Designing a nanobody against a Desulfonatronospira HPt domain

The target is an HPt domain-containing protein from Desulfonatronospira: MDKSQAYLENLDKIFSGDKALILKACQSFIKHSKTYMEIIHEAHRHKNGPELKRIAHSFKASFVMFGDADAQNAACDLEKIGADDKWDNCATKIKNFNDQLQNSIYHIQKILDSKFESI

The starting nanobody, numbered sequentially along its chain: QVQLQESGGGLVQPGGSLRLSCAASGSSSDLALMGWYRQVPGKERELVATILIDGIELFADSARGRFTISRGNAKNTVYLQMNNLKPEDTAVYYCWSIDSENPGNQTWGQGTQVTVSS

Folding the sequences together gives this model.
């Protein structure tokens, strides 16, 4: 199953086929993701464990909405770094998370571009 | 295991207001989504409103502009303020949640009846 189709099926289940609400959820996620990534980088730079944990938890919650287990796990890794205050491989985990996030944004944008007015 | 308890339903005249409350218990982690569905007999449940842990609010078109949603302290309580109620809003309202740690587990409350009638 194509990842965009899998996302759309999960959103459709959660939002009962409300296309306007699905659109708003998708647009909101893309909009906030840039700001949230900036916060992740600042938290890493300053070793701000509580802030990394908070933002990673918010991303994990958002990926529940899309039903993306891989992205959820990547966010969970960052949440754990923030909770444990153990920064040994944080740069590697941030890179992996960002790769997952960009892949997710690509597939979410495909939902928007496929004329979700016809979903 | 998460358990949801709704309150605040009742009978109200058209144009009136009601505030629904839902308290979650039994979760060791924050809930990723909390929200409200409603069901008219003989129809499928439909989403009314949901709120993410970071405060992002999403509304169905039927609720937009008339209803507000908020989380309480500790983020395990959710409120639905319903204003300018119409007969079409008559339904059983269910609190609903998804756990951040176990996203496959949706939890539903027992429901609270809202009746809008002159």
């Amino acid at each position: 199953m194509d990842k965009s189709q899998a996302y759309l099926e999960n959103l459709d289940k959660i939002f009962s086929g409300d296309k306007a609400l699905i659109l708003k959820a998708c647009q909101s996620f893309i909009k906030h993701s840039k700001t949230y990534m900036e916060i992740i980088h600042e938290a890493h730079r300053h070793k701000n464990g509580p802030e990394l944990k908070r933002i990673a938890h918010s991303f994990k919650a958002s990926f529940v909405m899309f039903g993306d287990a891989d992205a959820q796990n990547a966010a969970c890794d960052l949440e754990k770094i923030g909770a444990d205050d153990k920064w040994d491989n944080c740069a590697t985990k941030i890179k992996n998370f960002n790769d997952q996030l960009q892949n997710s944004i690509y597939h979410i944008q495909k939902i928007l571009d496929s004329k979700f007015e016809s979903i | 295991q998460v358990q949801l308890q709704e309150s605040g339903g009742g009978l109200v005249q058209p144009g009136g207001s009601l505030r629904l409350s839902c308290a979650a218990s039994g979760s060791s982690s924050d809930l990723a989504l909390m929200g409200w569905y409603r069901q008219v007999p003989g129809k499928e449940r439909e989403l009314v409103a949901t709120i993410l842990i970071d405060g992002i609010e999403l509304f169905a078109d039927s609720a937009r502009g008339r209803f507000t949603i908020s989380r309480g302290n500790a983020k395990n309580t959710v409120y639905l303020q319903m204003n300018n109620l119409k007969p079409e809003d008559t339904a059983v309202y269910y609190c609903w949640s998804i756990d951040s740690e176990n996203p496959g587990n949706q939890t539903w409350g027992q429901g609270t009846q809202v009746t809008v009638s002159s």

Nothing here is measured: all structures and effects on binding are a model's predictions.

Round 1. Q: What happens when the binder takes leucine 58 to aspartate and glutamate 101 to arginine? Leu58, in CDR2, rests on the target's Phe15, Lys24 and Ala25, while Glu101, in CDR3, forms a salt bridge with target Lys60 near Glu79. A: The pair comes out behind in the prediction, with no reliable docking, so the starting design remains the template. Charge on a greasy patch and a broken salt bridge are both plausible causes.

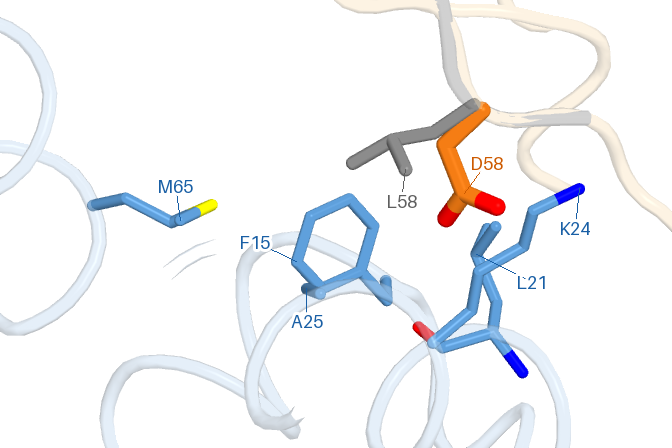
Leucine 58 to aspartate, overlaid on the earlier pose near Phe15, Lys24 and Ala25, with the old side chain gray, the new one orange and target residues blue. Dashes in these pictures mark polar contacts in a single prediction; a bond that most other predictions lack is treated as absent in the text.

Round 2. Q: How does serine 100 to phenylalanine fare? This CDR3 serine only grazes the target's His57, Lys60 and Val64. A: The predicted gain is large, and Phe100 enters the template. It packs against those residues and Ala61, and its backbone hydrogen-bonds to target Gln72. The ring probably covers a helical surface that serine leaves exposed.

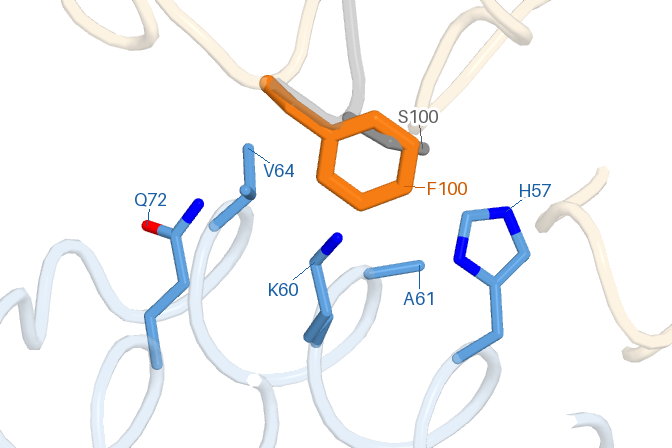
Serine 100 to phenylalanine beside target His57, Lys60, Ala61, Val64 and Gln72.

Round 3. Q: What about isoleucine 98 to serine with phenylalanine 100 to leucine? In CDR3, Ile98 touches target Ile14, and Phe100 covers the patch from His57 to Val64. A: The combination is computed to be unfavorable and is dropped. Ser98 hardly reaches Ile14, Leu100 shifts to target Ile14 and Met65, and the binder's Ala32 and Leu33 lose their packing. The smaller side chains appear to reseat the binder.

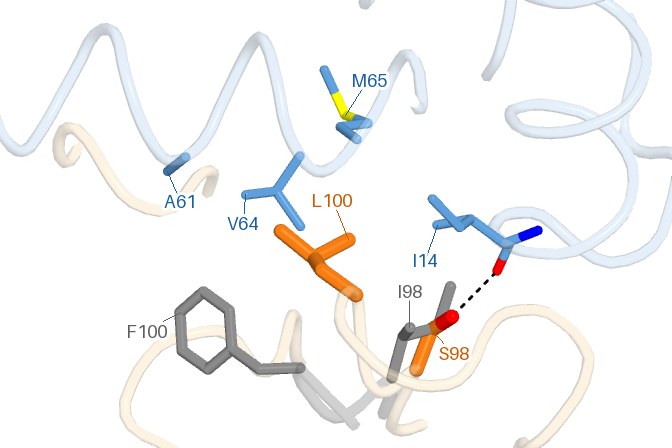
Both replacements near target Ile14, Val64 and Met65, with the old binder overlaid on the new pose.

Round 4. Q: What follows from leucine 33 to isoleucine and isoleucine 98 to leucine? Leu33, in CDR1, meets target Met65, and Ile98 meets target Ile14. A: This variant falls far behind in the prediction. Both contacts survive, but binder Phe100 loses its backbone hydrogen bond to Gln72. Altered branching may nudge the loops, though the contacts hardly explain so large a loss.

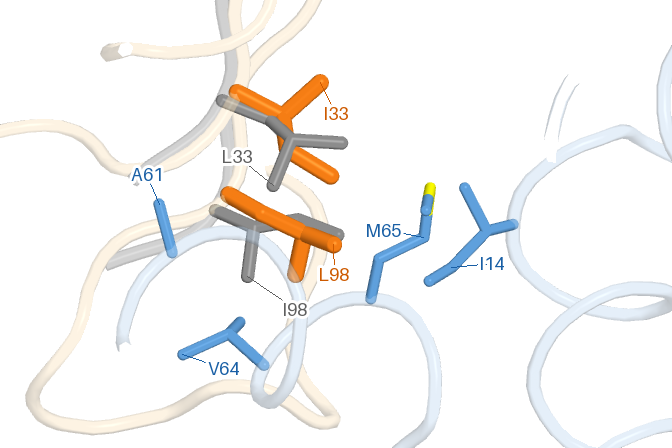
Leucine 33 to isoleucine and isoleucine 98 to leucine near target Ile14 and Met65.

Round 5. Q: What do aspartate 54 to serine and leucine 58 to alanine do? In CDR2, Asp54 hydrogen-bonds to target Tyr36 and touches Ser58, while Leu58 lies on target Phe15 and Ala25. A: They bring a large predicted loss and an uncertain pose, leaving the template unchanged. Alanine may be too short to cover Phe15, although this round cannot separate the replacements.

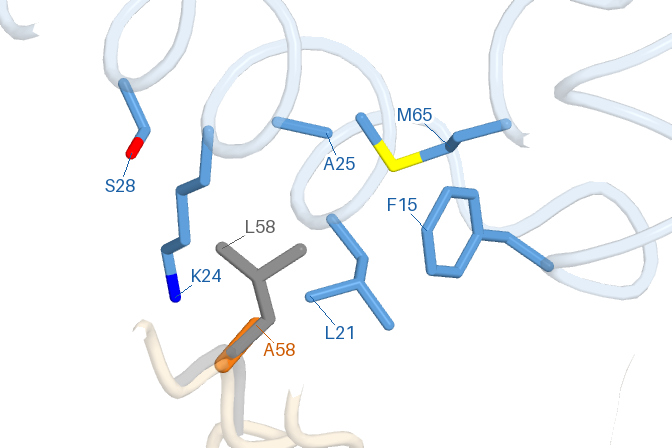
Leucine 58 to alanine, overlaid on the earlier pose near target Phe15 and Ala25.

Round 6. Q: What is the effect of phenylalanine 100 to glutamate? The ring sits against target His57, Lys60, Ala61 and Val64. A: The replacement is computed to be strongly unfavorable, and the model finds no convincing complex. Glutamate could in principle pair with Lys60, but that apparently cannot make up for the ring's nonpolar packing.

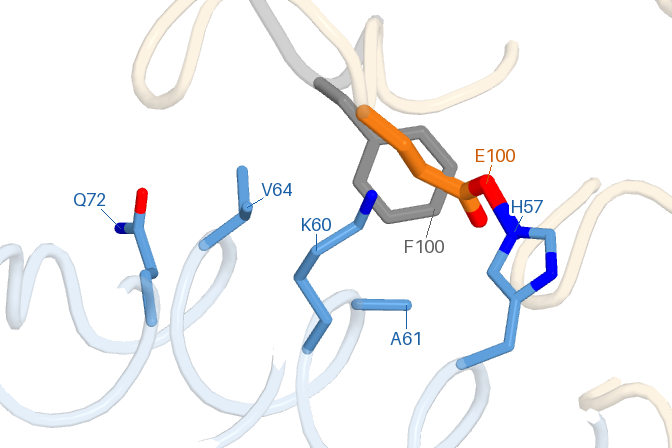
Phenylalanine 100 to glutamate beside target His57, Lys60, Ala61 and Val64.

Round 7. Q: Where do isoleucine 53 to serine and glutamine 106 to methionine lead? Ile53, in CDR2, contacts target His57 and Ala61, and Gln106, in CDR3, brushes target Lys13 and Ile14. A: The pair comes out far ahead in the prediction, and both join the template. Ser53 makes only light contact, while Met106 packs on Lys13. The binder's Gly104 gains a backbone hydrogen bond to Lys13, and its Asp30 meets His57. Less crowding in CDR2, methionine lying along lysine's hydrocarbon stem, or both could be responsible.

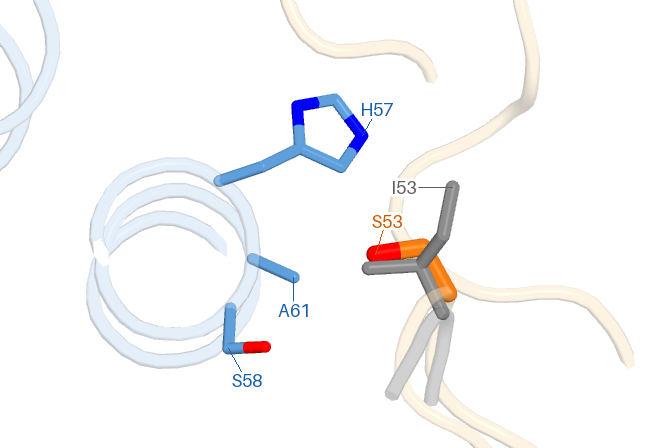
Isoleucine 53 to serine near target His57, Ser58 and Ala61.

Round 8. Q: How about aspartate 54 to serine with leucine 58 to phenylalanine? Asp54 bonds to target Tyr36 and touches Ser58, and Leu58 contacts target Phe15, Lys24 and Ala25. A: The result is a predicted gain, and both are carried forward. Ser54 gives up the Tyr36 bond but stays on target Ser58, while Phe58 spans Phe15, Ala25 and Met65. The binder's framework Tyr37 adds hydrogen bonds to the backbone of target Lys13 and Ser16, though Asp30, Ala32 and Ile56 shed contacts. Since Ser54 also appears in round 5, the contrast suggests that bulk at position 58 matters.

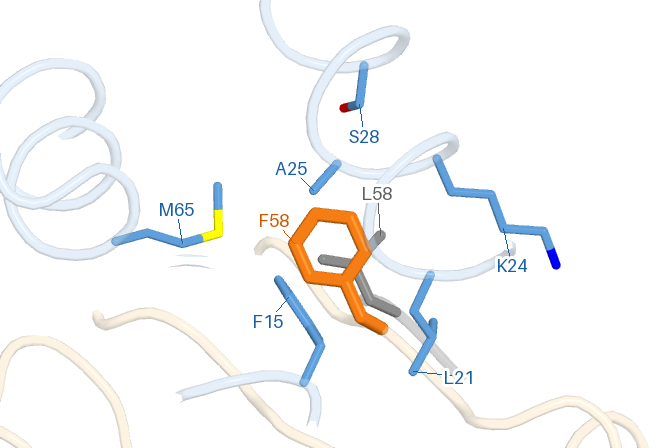
Leucine 58 to phenylalanine near target Phe15, Ala25 and Met65.

Round 9. Q: What comes of leucine 33 to aspartate plus phenylalanine 100 to tryptophan? Leu33 now touches target Ile14, Val64 and Met65, and Phe100 shares Val64 with it. A: A large predicted loss follows, with no dependable pose. Aspartate may bury a charge among nonpolar residues, and tryptophan may be too big.

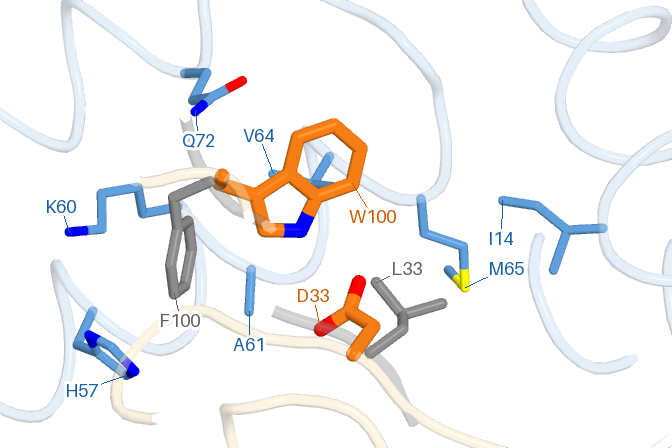
Both replacements, overlaid on the earlier pose near target Ile14, His57, Val64 and Met65.

Round 10. Q: And leucine 33 to proline with phenylalanine 100 to tyrosine? The old residues together cover target Val64 and its neighbors. A: The design lands far behind in the prediction and cannot be placed confidently. Proline could distort CDR1, so tyrosine's extra hydroxyl is not necessarily at fault.

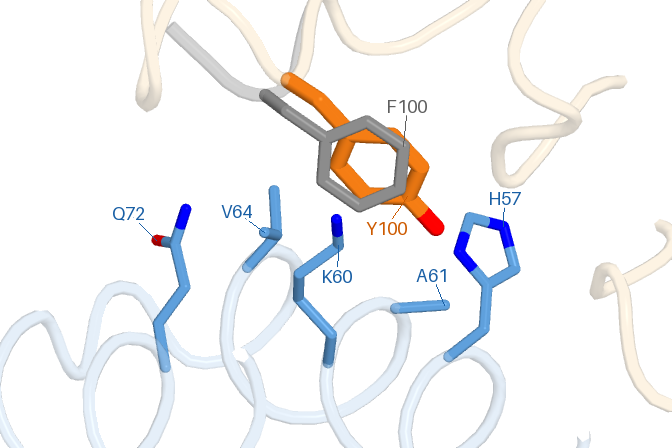
Phenylalanine 100 to tyrosine beside target His57, Lys60, Ala61 and Val64.

Round 11. Q: What changes with serine 53 to isoleucine and serine 54 to threonine? In the current template, Ser53 hydrogen-bonds to target His57, and Ser54 touches target Ser58. A: The pair is computed to be very unfavorable. Both positions keep their neighbors, but isoleucine cannot make the hydrogen bond. That, or crowding by branched side chains, may explain the loss.

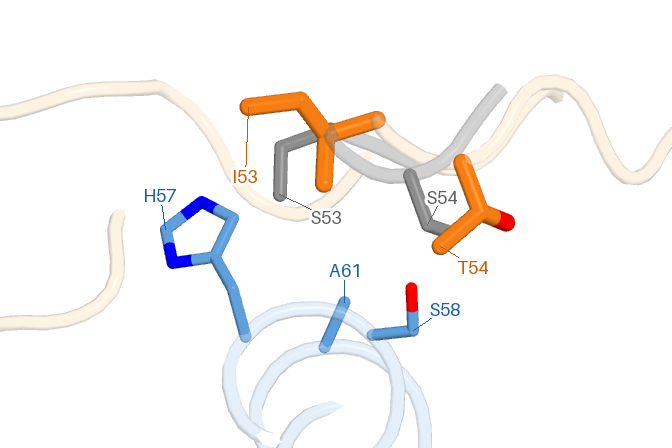
Serine 53 to isoleucine and serine 54 to threonine near target His57 and Ser58.

Round 12. Q: How does leucine 52 to serine play out? This CDR2 leucine lies against target Ala61 and Met65. A: On its own it causes a large predicted loss and leaves the docking unresolved. A small polar side chain probably leaves that hydrophobic spot unfilled.

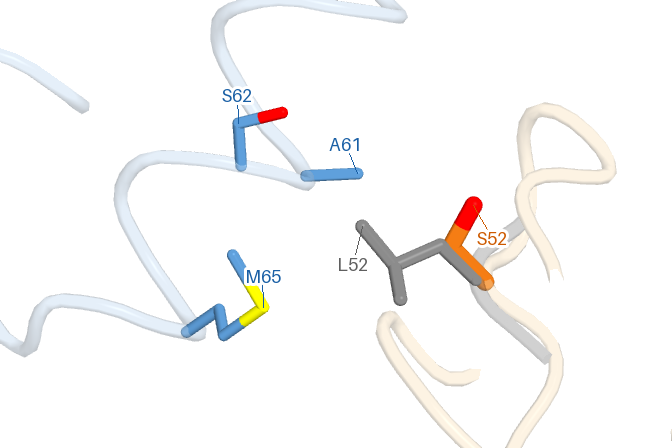
Leucine 52 to serine, overlaid on the earlier pose near target Ala61, Ser62 and Met65.

Round 13. Q: What about threonine 50 to alanine alongside phenylalanine 100 to leucine? Thr50, in CDR2, touches target Phe15, and Phe100 reaches from His57 to Gln72. A: The prediction puts this variant far behind. Ala50 has no stable contact, Leu100 retains only Lys60 and Ala61, and binder Leu33 comes off the target. Contacts regained by the binder's Asp30, Ala32 and Ile56 evidently do not offset the thinner packing.

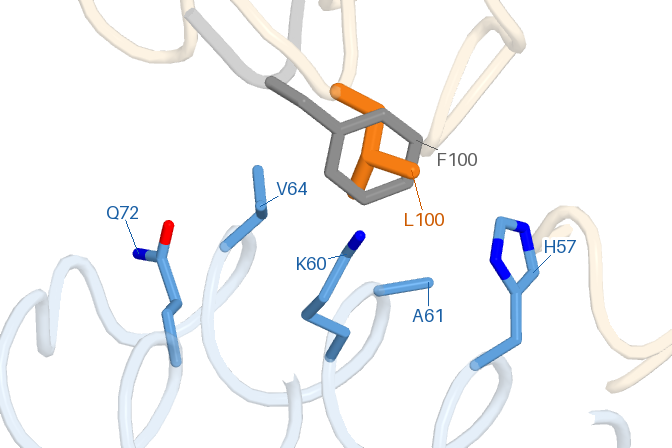
Phenylalanine 100 to leucine beside target His57, Lys60, Ala61 and Val64.

Round 14. Q: What results from leucine 52 to isoleucine and phenylalanine 100 to glutamine? Leu52 contacts target Ala61 and Met65, while Phe100 contacts His57, Lys60, Ala61 and Val64. A: The predicted loss is large. Gln100 hydrogen-bonds to His57 and Lys60, but Ile52 merely skims target Ser62. The binder also loses hydrogen bonds from Tyr37 and Leu47 to target Ser16, and from Ser53 to His57. New polar contacts seem a poor trade for the original fit.

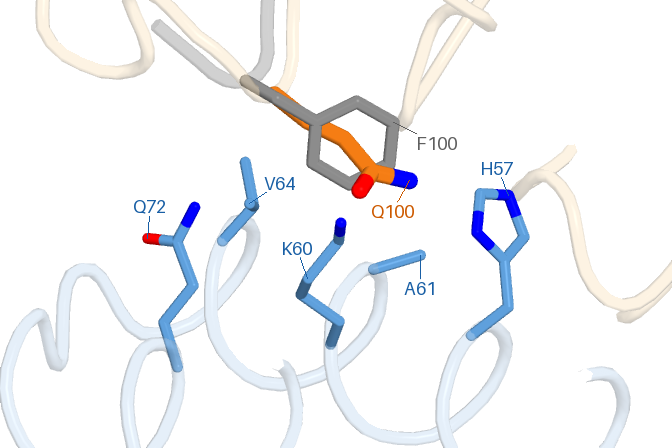
Phenylalanine 100 to glutamine beside target His57, Lys60 and Val64.

Round 15. Q: What does phenylalanine 58 to valine do? The ring bridges target Phe15, Ala25 and Met65. A: This lone replacement is computed to be highly unfavorable. Val58 scarcely reaches Phe15 and Leu21, and the framework loses backbone-mediated hydrogen bonds to target Lys13 and Ser16, although Tyr37 finds a different bond to Ser16. Being hydrophobic seems insufficient here without reach.

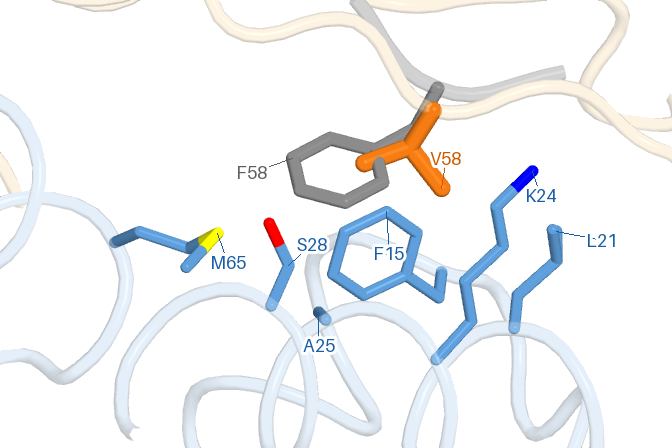
Phenylalanine 58 to valine near target Phe15, Leu21, Ala25 and Met65.

Round 16. Q: How do serine 54 to arginine and glycine 104 to tyrosine fare? Ser54 touches target Ser58, and Gly104, in CDR3, bonds through its backbone to target Lys13. A: They come out far behind in the prediction, without a trustworthy pose. Either bulky residue could clash, and the loop may need glycine's flexibility.

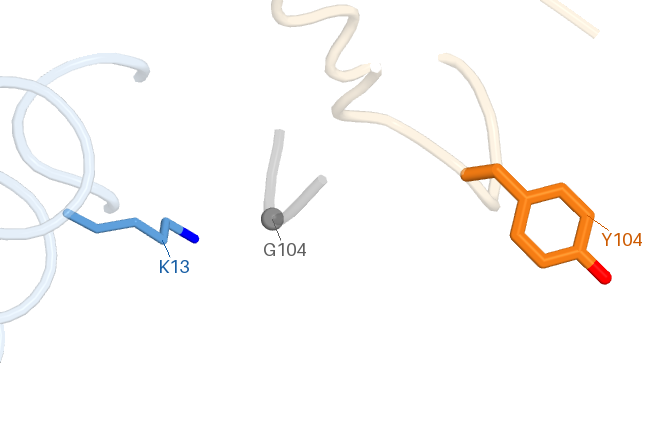
Glycine 104 to tyrosine, overlaid on the earlier pose near target Lys13.

Round 17. Q: What happens with serine 54 to proline and isoleucine 98 to asparagine? The old residues contact target Ser58 and Ile14, respectively. A: The model predicts a large loss and settles on no clear complex. Proline may bend CDR2, while asparagine is a poor chemical match for Ile14.

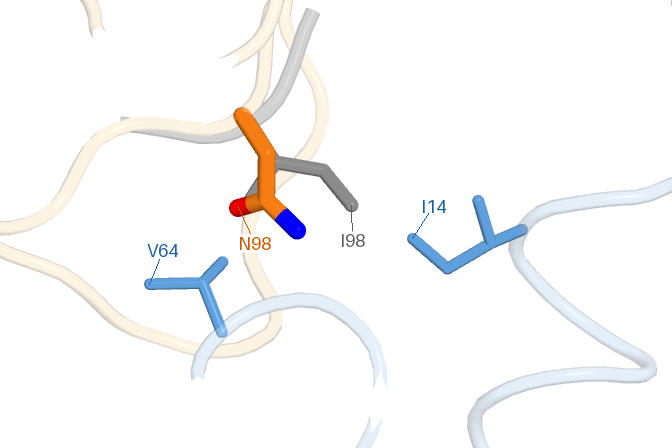
Isoleucine 98 to asparagine near target Ile14 and Val64.

Round 18. Q: What is the effect of threonine 50 to lysine with leucine 52 to tryptophan? Thr50 rests on target Phe15, and Leu52 on target Ala61 and Met65. A: The pair is computed to be strongly unfavorable, and its placement is uncertain. A buried charge or an oversized ring could each disrupt this closely packed region.

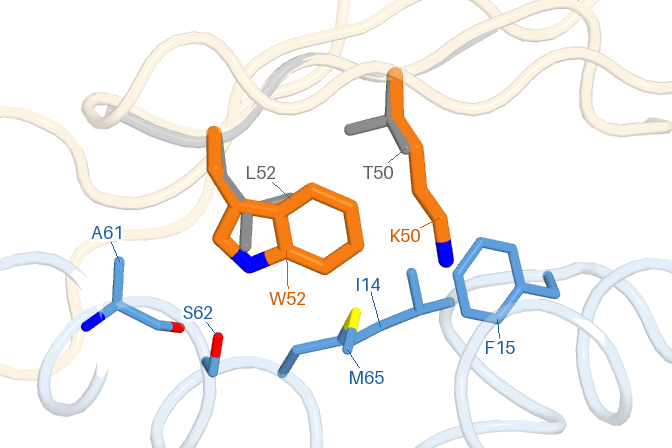
Both replacements, overlaid on the earlier pose near target Phe15, Ala61 and Met65.

Round 19. Q: Where do leucine 33 to valine and phenylalanine 100 to glutamine leave the design? Leu33 touches target Ile14, Val64 and Met65, and Phe100 covers His57 through Val64. A: It comes out behind in the prediction, so the template stands. Val33 keeps only Met65, and Gln100 packs only on Lys60 while retaining the backbone bond to Gln72. Neither touches Val64, which may account for the loss.

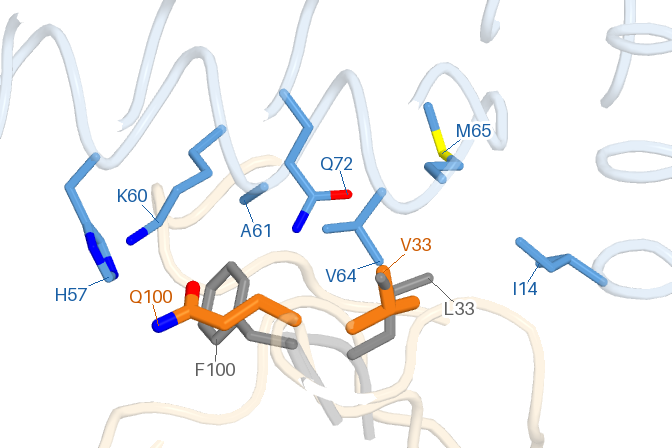
Leucine 33 to valine and phenylalanine 100 to glutamine near target Lys60, Val64 and Met65.

The best design overall is the round 8 template, far ahead of the start in the prediction and with a confidently modelled interface. It carries Ser53, Ser54, Phe58, Phe100 and Met106: QVQLQESGGGLVQPGGSLRLSCAASGSSSDLALMGWYRQVPGKERELVATILSSGIEFFADSARGRFTISRGNAKNTVYLQMNNLKPEDTAVYYCWSIDFENPGNMTWGQGTQVTVSS

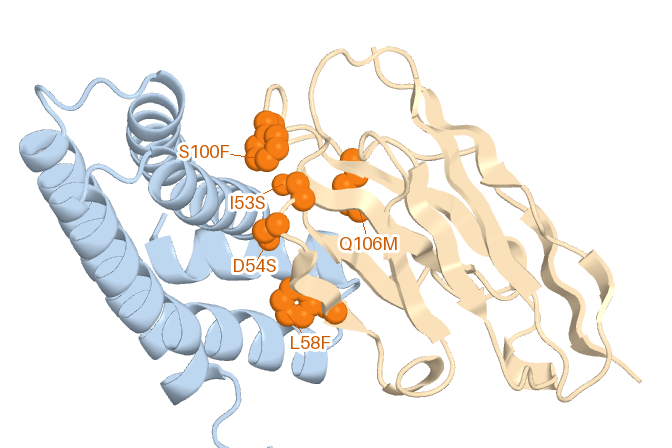
The final complex, with the target pale blue, the binder pale orange and side chains that differ from the start as orange spheres.

For this target, the predictions favor a well-fitted hydrophobic face. The clearest evidence, from single replacements, supports binder Phe100 over target His57, Lys60, Ala61 and Val64, binder Phe58 against Phe15, Ala25 and Met65, and binder Leu52 on Ala61 and Met65. Paired replacements suggest keeping Leu33 and Ile98 against target Ile14, and Thr50 against Phe15.

Around that core, the modelled binder does best with small serines at 53 and 54, and with Gly104 and Met106 beside target Lys13. Framework Tyr37 and Leu47 add hydrogen bonds along the target's Lys13 to Ser16 stretch. The predictions argue against shrinking the core side chains or putting charge among them. More tentatively, they also discourage tryptophan at 52 or 100, proline at 33 or 54, and changed branching in the packed leucines and isoleucines.